# Side-chain swaps in a nanobody against ArsR1

The starting design was a 112-residue nanobody (VHH) modelled against ArsR1, an ArsR-family transcriptional regulator from Sphingomonadaceae.

Target sequence: MDSSAMVEALAALGQPTRHDIYRLLARAPEGLPAGEIARHLNVAANTLSSHLGILSRAHLVSSRRAGKQVIYQADTAAASSIGTYLNGLASVTP

Starting nanobody: EVQLVESGGGLVQAGGSLRLSCVASGITISNALMAWYRQPPGNERDWVATIGRTLTIYADSVKGRFTVSRDNAKNTLYLQMNSLEPEDTATYYCWDDDNNIWGQGTLVTVSS

Computed backbone of the complex, before any changes:
């Protein structure tokens, strides 16, 4: 992941609601439909849809269709990349 | 200071039941995003179930057999495990996602 993609991912997670969405999806690794995410976080459907779009564009979540529902999942590889990147910045020896 | 202590593990015959407890101190868990994980011998820690403010969700491997709940008066999270199978043998851990803390684990052994 290049530096520009890393900045976009950090920016996407840096908003409290998007952070909460990611945390929830990380604790539901088999995925959740948008309605369950909205209900648990008490977020209006249109607001959630906007946040999920931002997270998807940043490659932090993905989606799949299951009948009439769209199921969202956290992309843990992206989060692992952020962790590795941040650890590198903290290291005295790169 | 937050502490999680699991208990209720032990040896049980296949088809049996156990109830695990996770007692929290230093925080009220009534609205916390919490989860159960398990680590089979020699394997990685696997997700089992999650409980949040308004939802409970389960790994496909335990759906219909396991139930997570919490008792606000006792500040305790439970995992009711029914119809246990040998592959459920693992050390079970409680996780508090709000505070990023694990318990020490409780061993469950299911004999055939």
């Amino acid at each position: 992941m290049d530096s520009s993609a890393m900045v976009e991912a950090l920016a996407a997670l840096g908003q409290p609601t998007r952070h909460d969405i990611y945390r929830l999806l990380a604790r539901a690794p088999e995925g959740l439909p948008a309605g369950e995410i909205a209900r648990h976080l008490n977020v209006a459907a249109n607001t959630l849809s906007s946040h999920l779009g931002i997270l998807s564009r940043a490659h932090l979540v993905s989606s799949r269709r299951a009948g009439k529902q769209v199921i969202y999942q956290a992309d843990t590889a992206a989060a692992s990349s952020i962790g590795t990147y941040l650890n590198g910045l903290a290291s005295v020896t790169p | 200071e937050v502490q999680l202590v699991e208990s209720g593990g032990g040896l049980v015959q296949a088809g049996g039941s156990l109830r695990l407890s996770c007692v929290a101190s230093g925080i009220t868990i009534s609205n916390a995003l919490m989860a159960w994980y398990r680590q089979p011998p020699g394997n990685e820690r696997d997700w089992v179930a999650t409980i949040g403010r308004t939802l409970t969700i389960y790994a496909d491997s335990v759906k219909g057999r396991f139930t997570v709940s919490r008792d606000n008066a006792k500040n305790t999270l439970y995992l009711q495990m029914n119809s246990l199978e040998p592959e459920d043998t693992a050390t079970y851990y409680c996780w508090d996602d709000d505070n990023n803390i694990w318990g020490q684990g409780t061993l469950v052994t299911v004999s055939s």

Numbering is sequential along each chain and follows no antibody scheme. All structures and outcomes here were computed rather than measured, and real binding may differ.

The design sat across a helical surface of the target and a neighbouring loop. Target Arg27 was a hub: the binder's Tyr37 hydrogen-bonded to it, Trp47 and Thr50 bonded to its backbone, and Asp97 formed a salt bridge with it. Asp97 and Asp98, both in CDR3, also paired with target Arg23.

In CDR1, Leu33 lay against target Leu24 and Arg27. In CDR2, residues 53 to 55 gathered around target His40, while Ile57 rested on target Ala28 and Leu32. Framework Trp47 covered target Pro29 and Glu30, and the backbone of Asp60 bonded to that glutamate despite their like charges.

Each trial was built on and compared with the best design so far, called the template.

## Trial 1: Leu55Phe

Leu55Phe appeared to compromise predicted binding severely. The CDR2 leucine had packed against target His40, and with phenylalanine the nanobody could not be placed reliably. A rigid ring may have fitted this version of the loop poorly, but no contacts were available to show why.

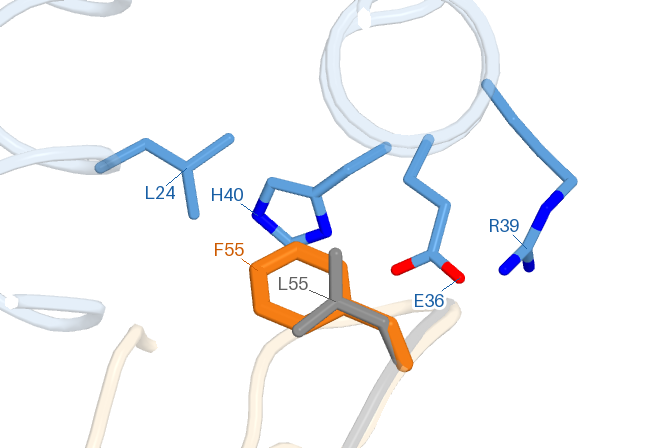
Leu55Phe laid onto the earlier pose near target Leu24, Glu36, Arg39 and His40, with the old side chain gray, the new one orange and target residues blue. Only one of the repeated predictions is pictured each time, with dashes for its possible hydrogen bonds; the text counts only contacts that most of the models share.

## Trial 2: Leu33Trp

With Leu33Trp, the complex was expected to be less stable. The CDR1 leucine had fitted against target Leu24 and Arg27, whereas the variant had no dependable pose. Tryptophan is also hydrophobic, so its broad, flat shape was the likelier problem.

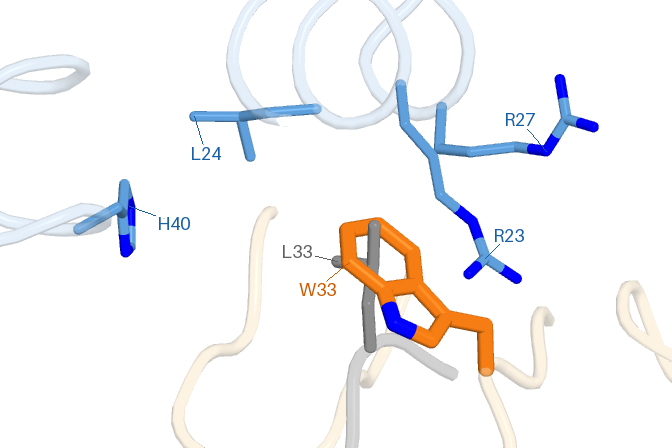
Leu33Trp with target Arg23, Leu24, Arg27 and His40.

## Trial 3: Ile57Asp

The predicted effect of Ile57Asp on target engagement was a large reduction. Isoleucine had covered target Ala28 and Leu32, and without it the binding position became uncertain. Those nonpolar side chains probably offered nothing to repay the cost of stripping water from a carboxylate.

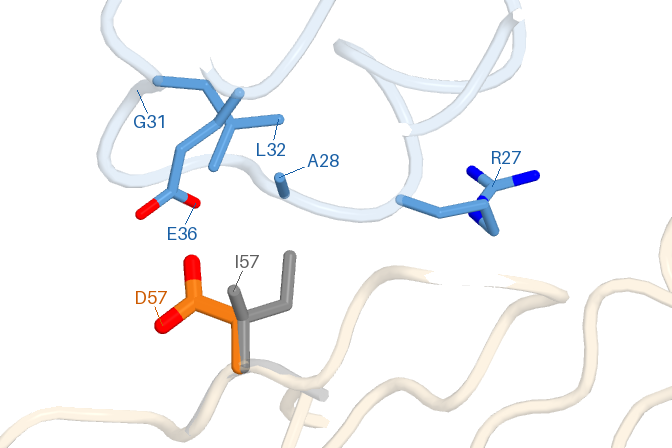
Ile57Asp laid onto the earlier pose near target Arg27, Ala28, Gly31, Leu32 and Glu36.

## Trial 4: Tyr58Asp

What Tyr58Asp did was sharply reduce modelled binding. This CDR2 tyrosine had only grazed target Glu30, yet the variant found no convincing placement. So small a contact did not explain the loss. The new acid may have been repelled by Glu30, or the ring may have supported the nanobody's own structure.

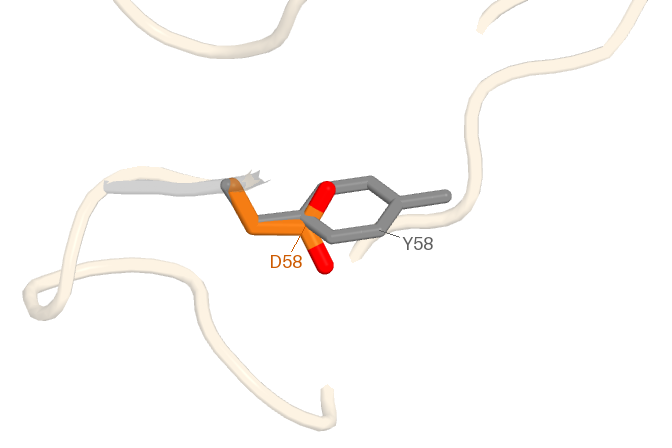
Tyr58Asp laid onto the earlier pose, with no target residue close enough to be drawn.

## Trial 5: Arg53Tyr + Leu55Met

Under Arg53Tyr + Leu55Met, predicted binding was far worse. Both original residues had leaned on target His40, and Arg53 had also made backbone-mediated hydrogen bonds with it. The variant had no trustworthy pose, and because both residues changed together, neither swap could be blamed alone.

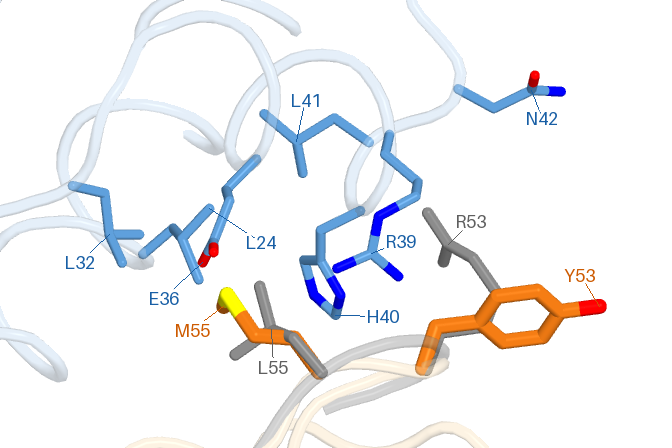
Arg53Tyr + Leu55Met laid onto the earlier pose near target Leu24, Leu32, Glu36, Arg39, His40, Leu41 and Asn42.

## Trial 6: Thr54Asn

Thr54Asn appeared to boost computed binding. The backbone of this CDR2 residue had hydrogen-bonded to target His40, and it now bonded to target Arg39 instead. Asparagine tolerates turn conformations that are awkward for the β-branched threonine, so the benefit may have come from loop shape. This variant became the template.

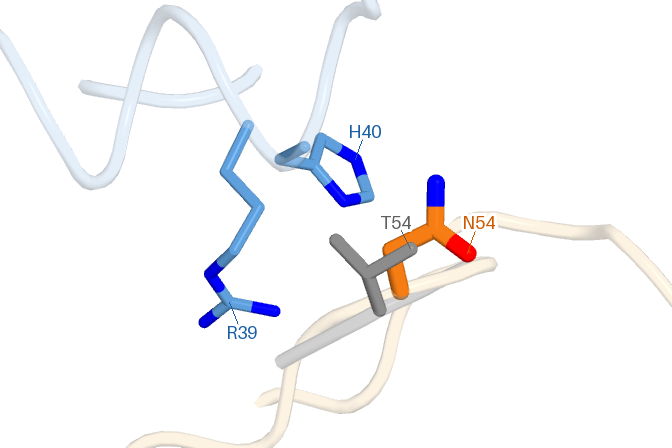
Thr54Asn with target Arg39 and His40.

## Trial 7: Gly52Trp

Once the binder acquired Gly52Trp, the complex was predicted to be much more stable. Glycine, which has no side chain, had scarcely reached target His40. Tryptophan extended from CDR2 to target Asp20, Leu24 and Leu41, probably filling an empty space and shielding the leucines from water.

Elsewhere, the binder's Trp47 gained contact with target Ala28, Leu33 slipped off target Leu24, and Asn54 lost its bond to target Arg39. The new packing seemed to outweigh these losses, and Trp52 joined Asn54 in the template.

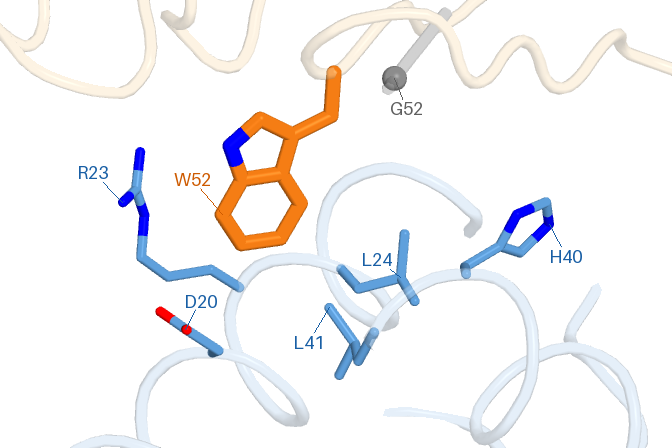
Gly52Trp with target Asp20, Arg23, Leu24, His40 and Leu41.

## Trial 8: Leu55Met + Asp97Ala

Modelled engagement fell steeply with Leu55Met + Asp97Ala, and no clear pose emerged. Leu55 had touched target His40, while Asp97 had formed salt bridges with target Arg23 and Arg27. Removing the acid from between those positive charges was a plausible cause. However, methionine had also been present in the fifth trial's loss, and neither swap was tested alone.

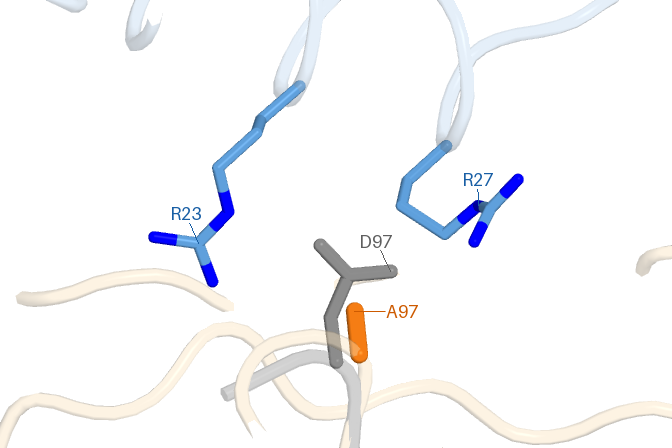
Asp97Ala laid onto the earlier pose near target Arg23 and Arg27.

## Trial 9: Thr56Gln + Ile57Arg

What Thr56Gln + Ile57Arg did was greatly weaken predicted binding, leaving the pose unresolved. In CDR2, Thr56 had made no lasting contact, whereas Ile57 had lain against target Ala28, Leu32 and, in this template, His40. Taken with Ile57Asp, the result suggested that this patch disfavored either charge, although the glutamine could have contributed.

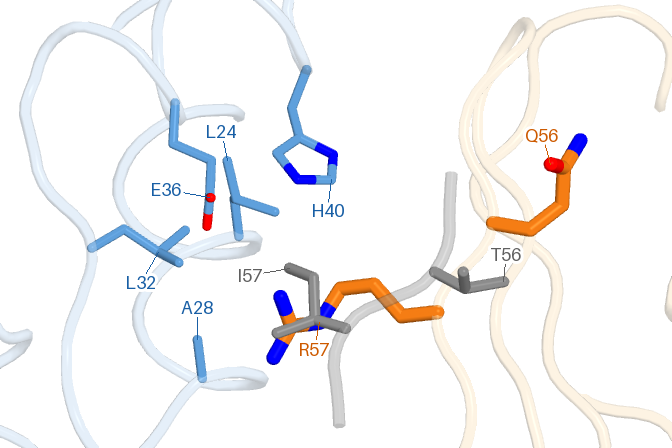
Thr56Gln + Ile57Arg with target Leu24, Ala28, Leu32, Glu36 and His40.

## Trial 10: Thr50Arg

Under Thr50Arg, binding was expected to be far worse. The small CDR2 threonine had nestled against target Arg27 and hydrogen-bonded to its backbone. The variant could not be positioned with any certainty, probably because a long, positive side chain crowded the site and repelled the target's arginine.

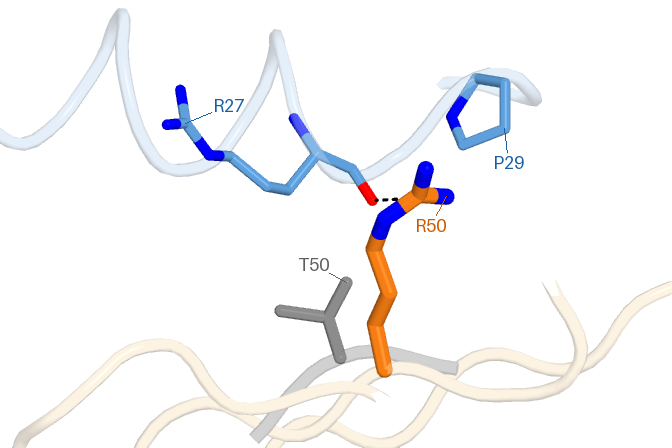
Thr50Arg with target Arg27 and Pro29.

## Trial 11: Thr56Val

Thr56Val appeared to be neutral for predicted binding. Threonine had lacked a consistent partner, and the similarly shaped valine only brushed target His40, while the binder's Trp52 picked up contact with target Arg23. Trading a hydroxyl for a methyl seemed to matter little at the interface's edge. The template kept Thr56.

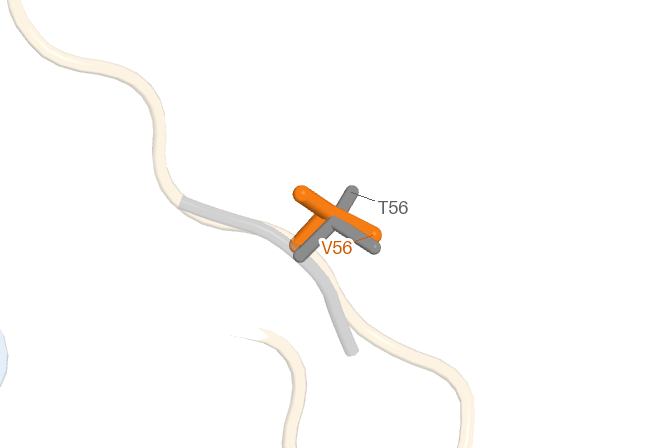
Thr56Val, with no target residue close enough to be drawn.

## Trial 12: Leu55Trp + Asn100Gln

With Leu55Trp + Asn100Gln, the modelled complex was more stable. Leucine had rested on target His40 alone, but tryptophan also spread over target Leu24, Leu32, Glu36 and Ile37. The binder's Leu33 regained target Leu24, and Trp52 lost target Asp20.

Residue 100, in CDR3, made no steady contact before or after. The wider, largely hydrophobic packing of Trp55 was therefore the likelier source of the gain, though it was not isolated. Aromatic character alone was no explanation, since phenylalanine had fared badly here. The larger ring, or the presence of Trp52 and Asn54, may have made the difference. Both swaps entered the template.

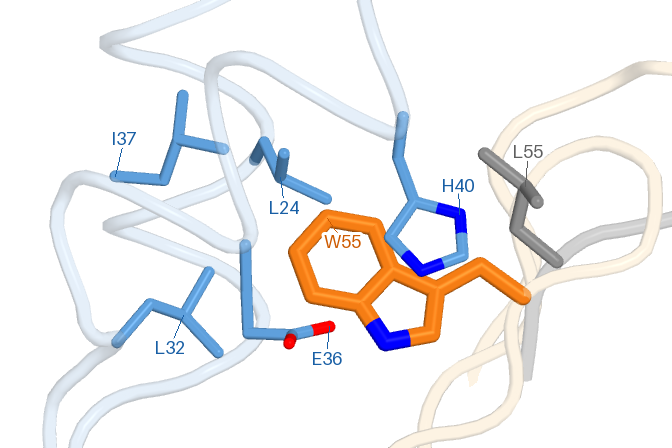
Leu55Trp with target Leu24, Leu32, Glu36, Ile37 and His40.

## Trial 13: Trp52Phe + Ile57Val

After Trp52Phe + Ile57Val, predicted engagement was comparable to the template's. Phenylalanine kept target Leu24 and Leu41 but lost His40, and valine kept target Leu32 but lost Ala28. Both smaller residues still covered the leucines, which may have been the contacts that mattered most. The template was retained.

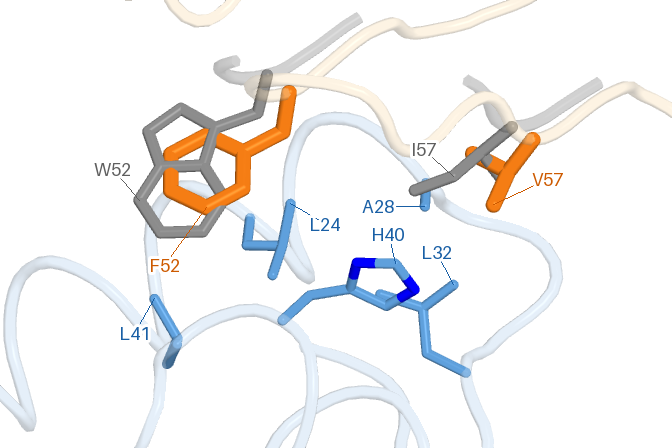
Trp52Phe + Ile57Val with target Leu24, Ala28, Leu32, His40 and Leu41.

## Trial 14: Leu33Tyr + Trp55His

What Leu33Tyr + Trp55His did was cut computed binding sharply, with no credible pose. Leu33 had fitted against target Arg23, Leu24 and Arg27, and Trp55 had spanned the patch from Leu24 to His40. Tyrosine may have crowded the first site, and the smaller, more polar histidine may have covered the second poorly. Their effects could not be separated.

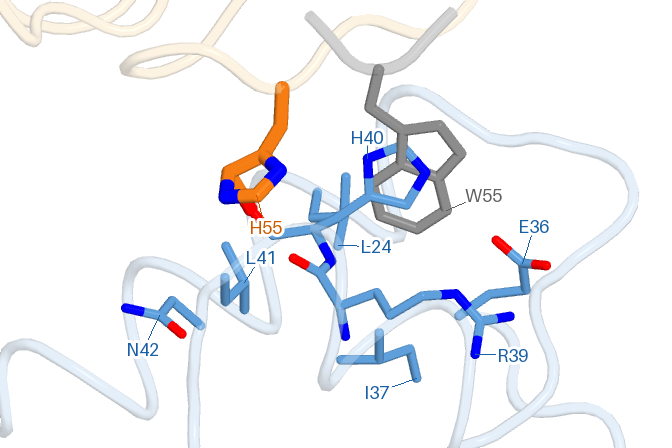
Trp55His with target Leu24, Glu36, Ile37, Arg39, His40, Leu41 and Asn42.

## Trial 15: Trp52Ala

Under Trp52Ala, predicted binding was much worse. Tryptophan had pressed against target Leu24, His40 and Leu41, while alanine held on to none of them. The binder's Trp47 gained packing against target Arg27, but Leu33 lost target Leu24, and Trp55 lost target Leu32 and Glu36. Mirroring Gly52Trp, this suggested that a large ring here both covered the target and helped seat its neighbours.

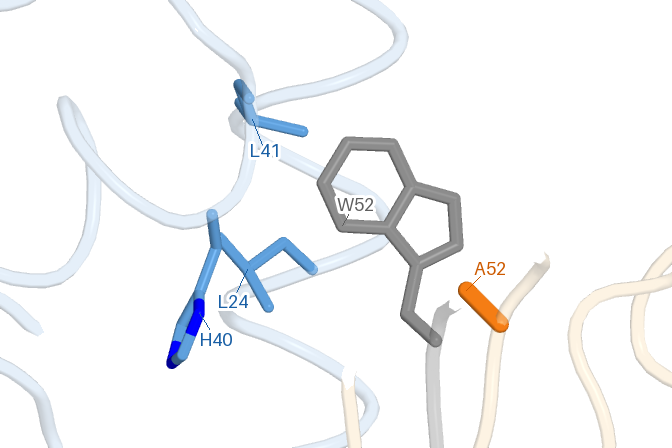
Trp52Ala with target Leu24, His40 and Leu41.

## Trial 16: Leu33Phe

Leu33Phe appeared to compromise modelled binding. Phenylalanine met the same target residues as leucine: Arg23, Leu24 and Arg27. The binder's Trp52 regained target Asp20, but Trp55 lost target Glu36 and Ile37. The extra bulk may have shifted CDR2, in keeping with the poorer results for the other aromatic variants at position 33. The template kept leucine.

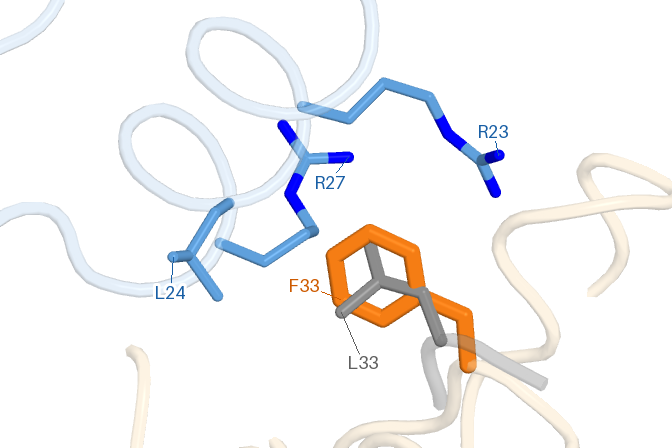
Leu33Phe with target Arg23, Leu24 and Arg27.

## The resulting design

The best design came from the twelfth trial and carried Gly52Trp + Thr54Asn + Leu55Trp + Asn100Gln. It was predicted to bind far better than the starting nanobody, with a confidently modelled interface.

Final sequence: EVQLVESGGGLVQAGGSLRLSCVASGITISNALMAWYRQPPGNERDWVATIWRNWTIYADSVKGRFTVSRDNAKNTLYLQMNSLEPEDTATYYCWDDDNQIWGQGTLVTVSS

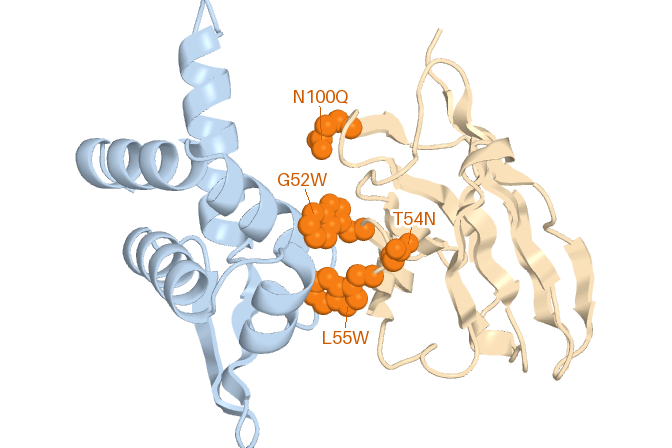
The whole final complex, with the target pale blue, the binder pale orange and the side chains that differ from the start as orange spheres.

## What ArsR1 wanted from a binder

The predictions favored broad hydrophobic coverage from CDR2. Binder position 52 needed a large ring over target Leu24 and Leu41: tryptophan served, as did phenylalanine alongside Val57, while glycine and alanine fell far short. Beside Trp52, the best design used Trp55 to reach target Leu24, Leu32, Glu36, Ile37 and His40. Position 57 suited a branched, nonpolar residue against target Leu32, and asparagine was favored at 54, possibly for loop shape.

Around target Arg23 and Arg27, the favored designs kept a compact Leu33, a small hydrogen-bonding Thr50 and the acids Asp97 and Asp98. Tyr37, Trp47 and Asp60 also held contacts with the target, but they, like Asp98, were never varied.

The predictions argued against aromatic bulk at 33, arginine at 50, a tiny residue at 52, charge at 57 and aspartate at 58. Phenylalanine at 55 fared badly in the starting loop. Methionine or histidine there, tyrosine at 53 and alanine at 97 also deserved caution, though each was seen only in a paired swap.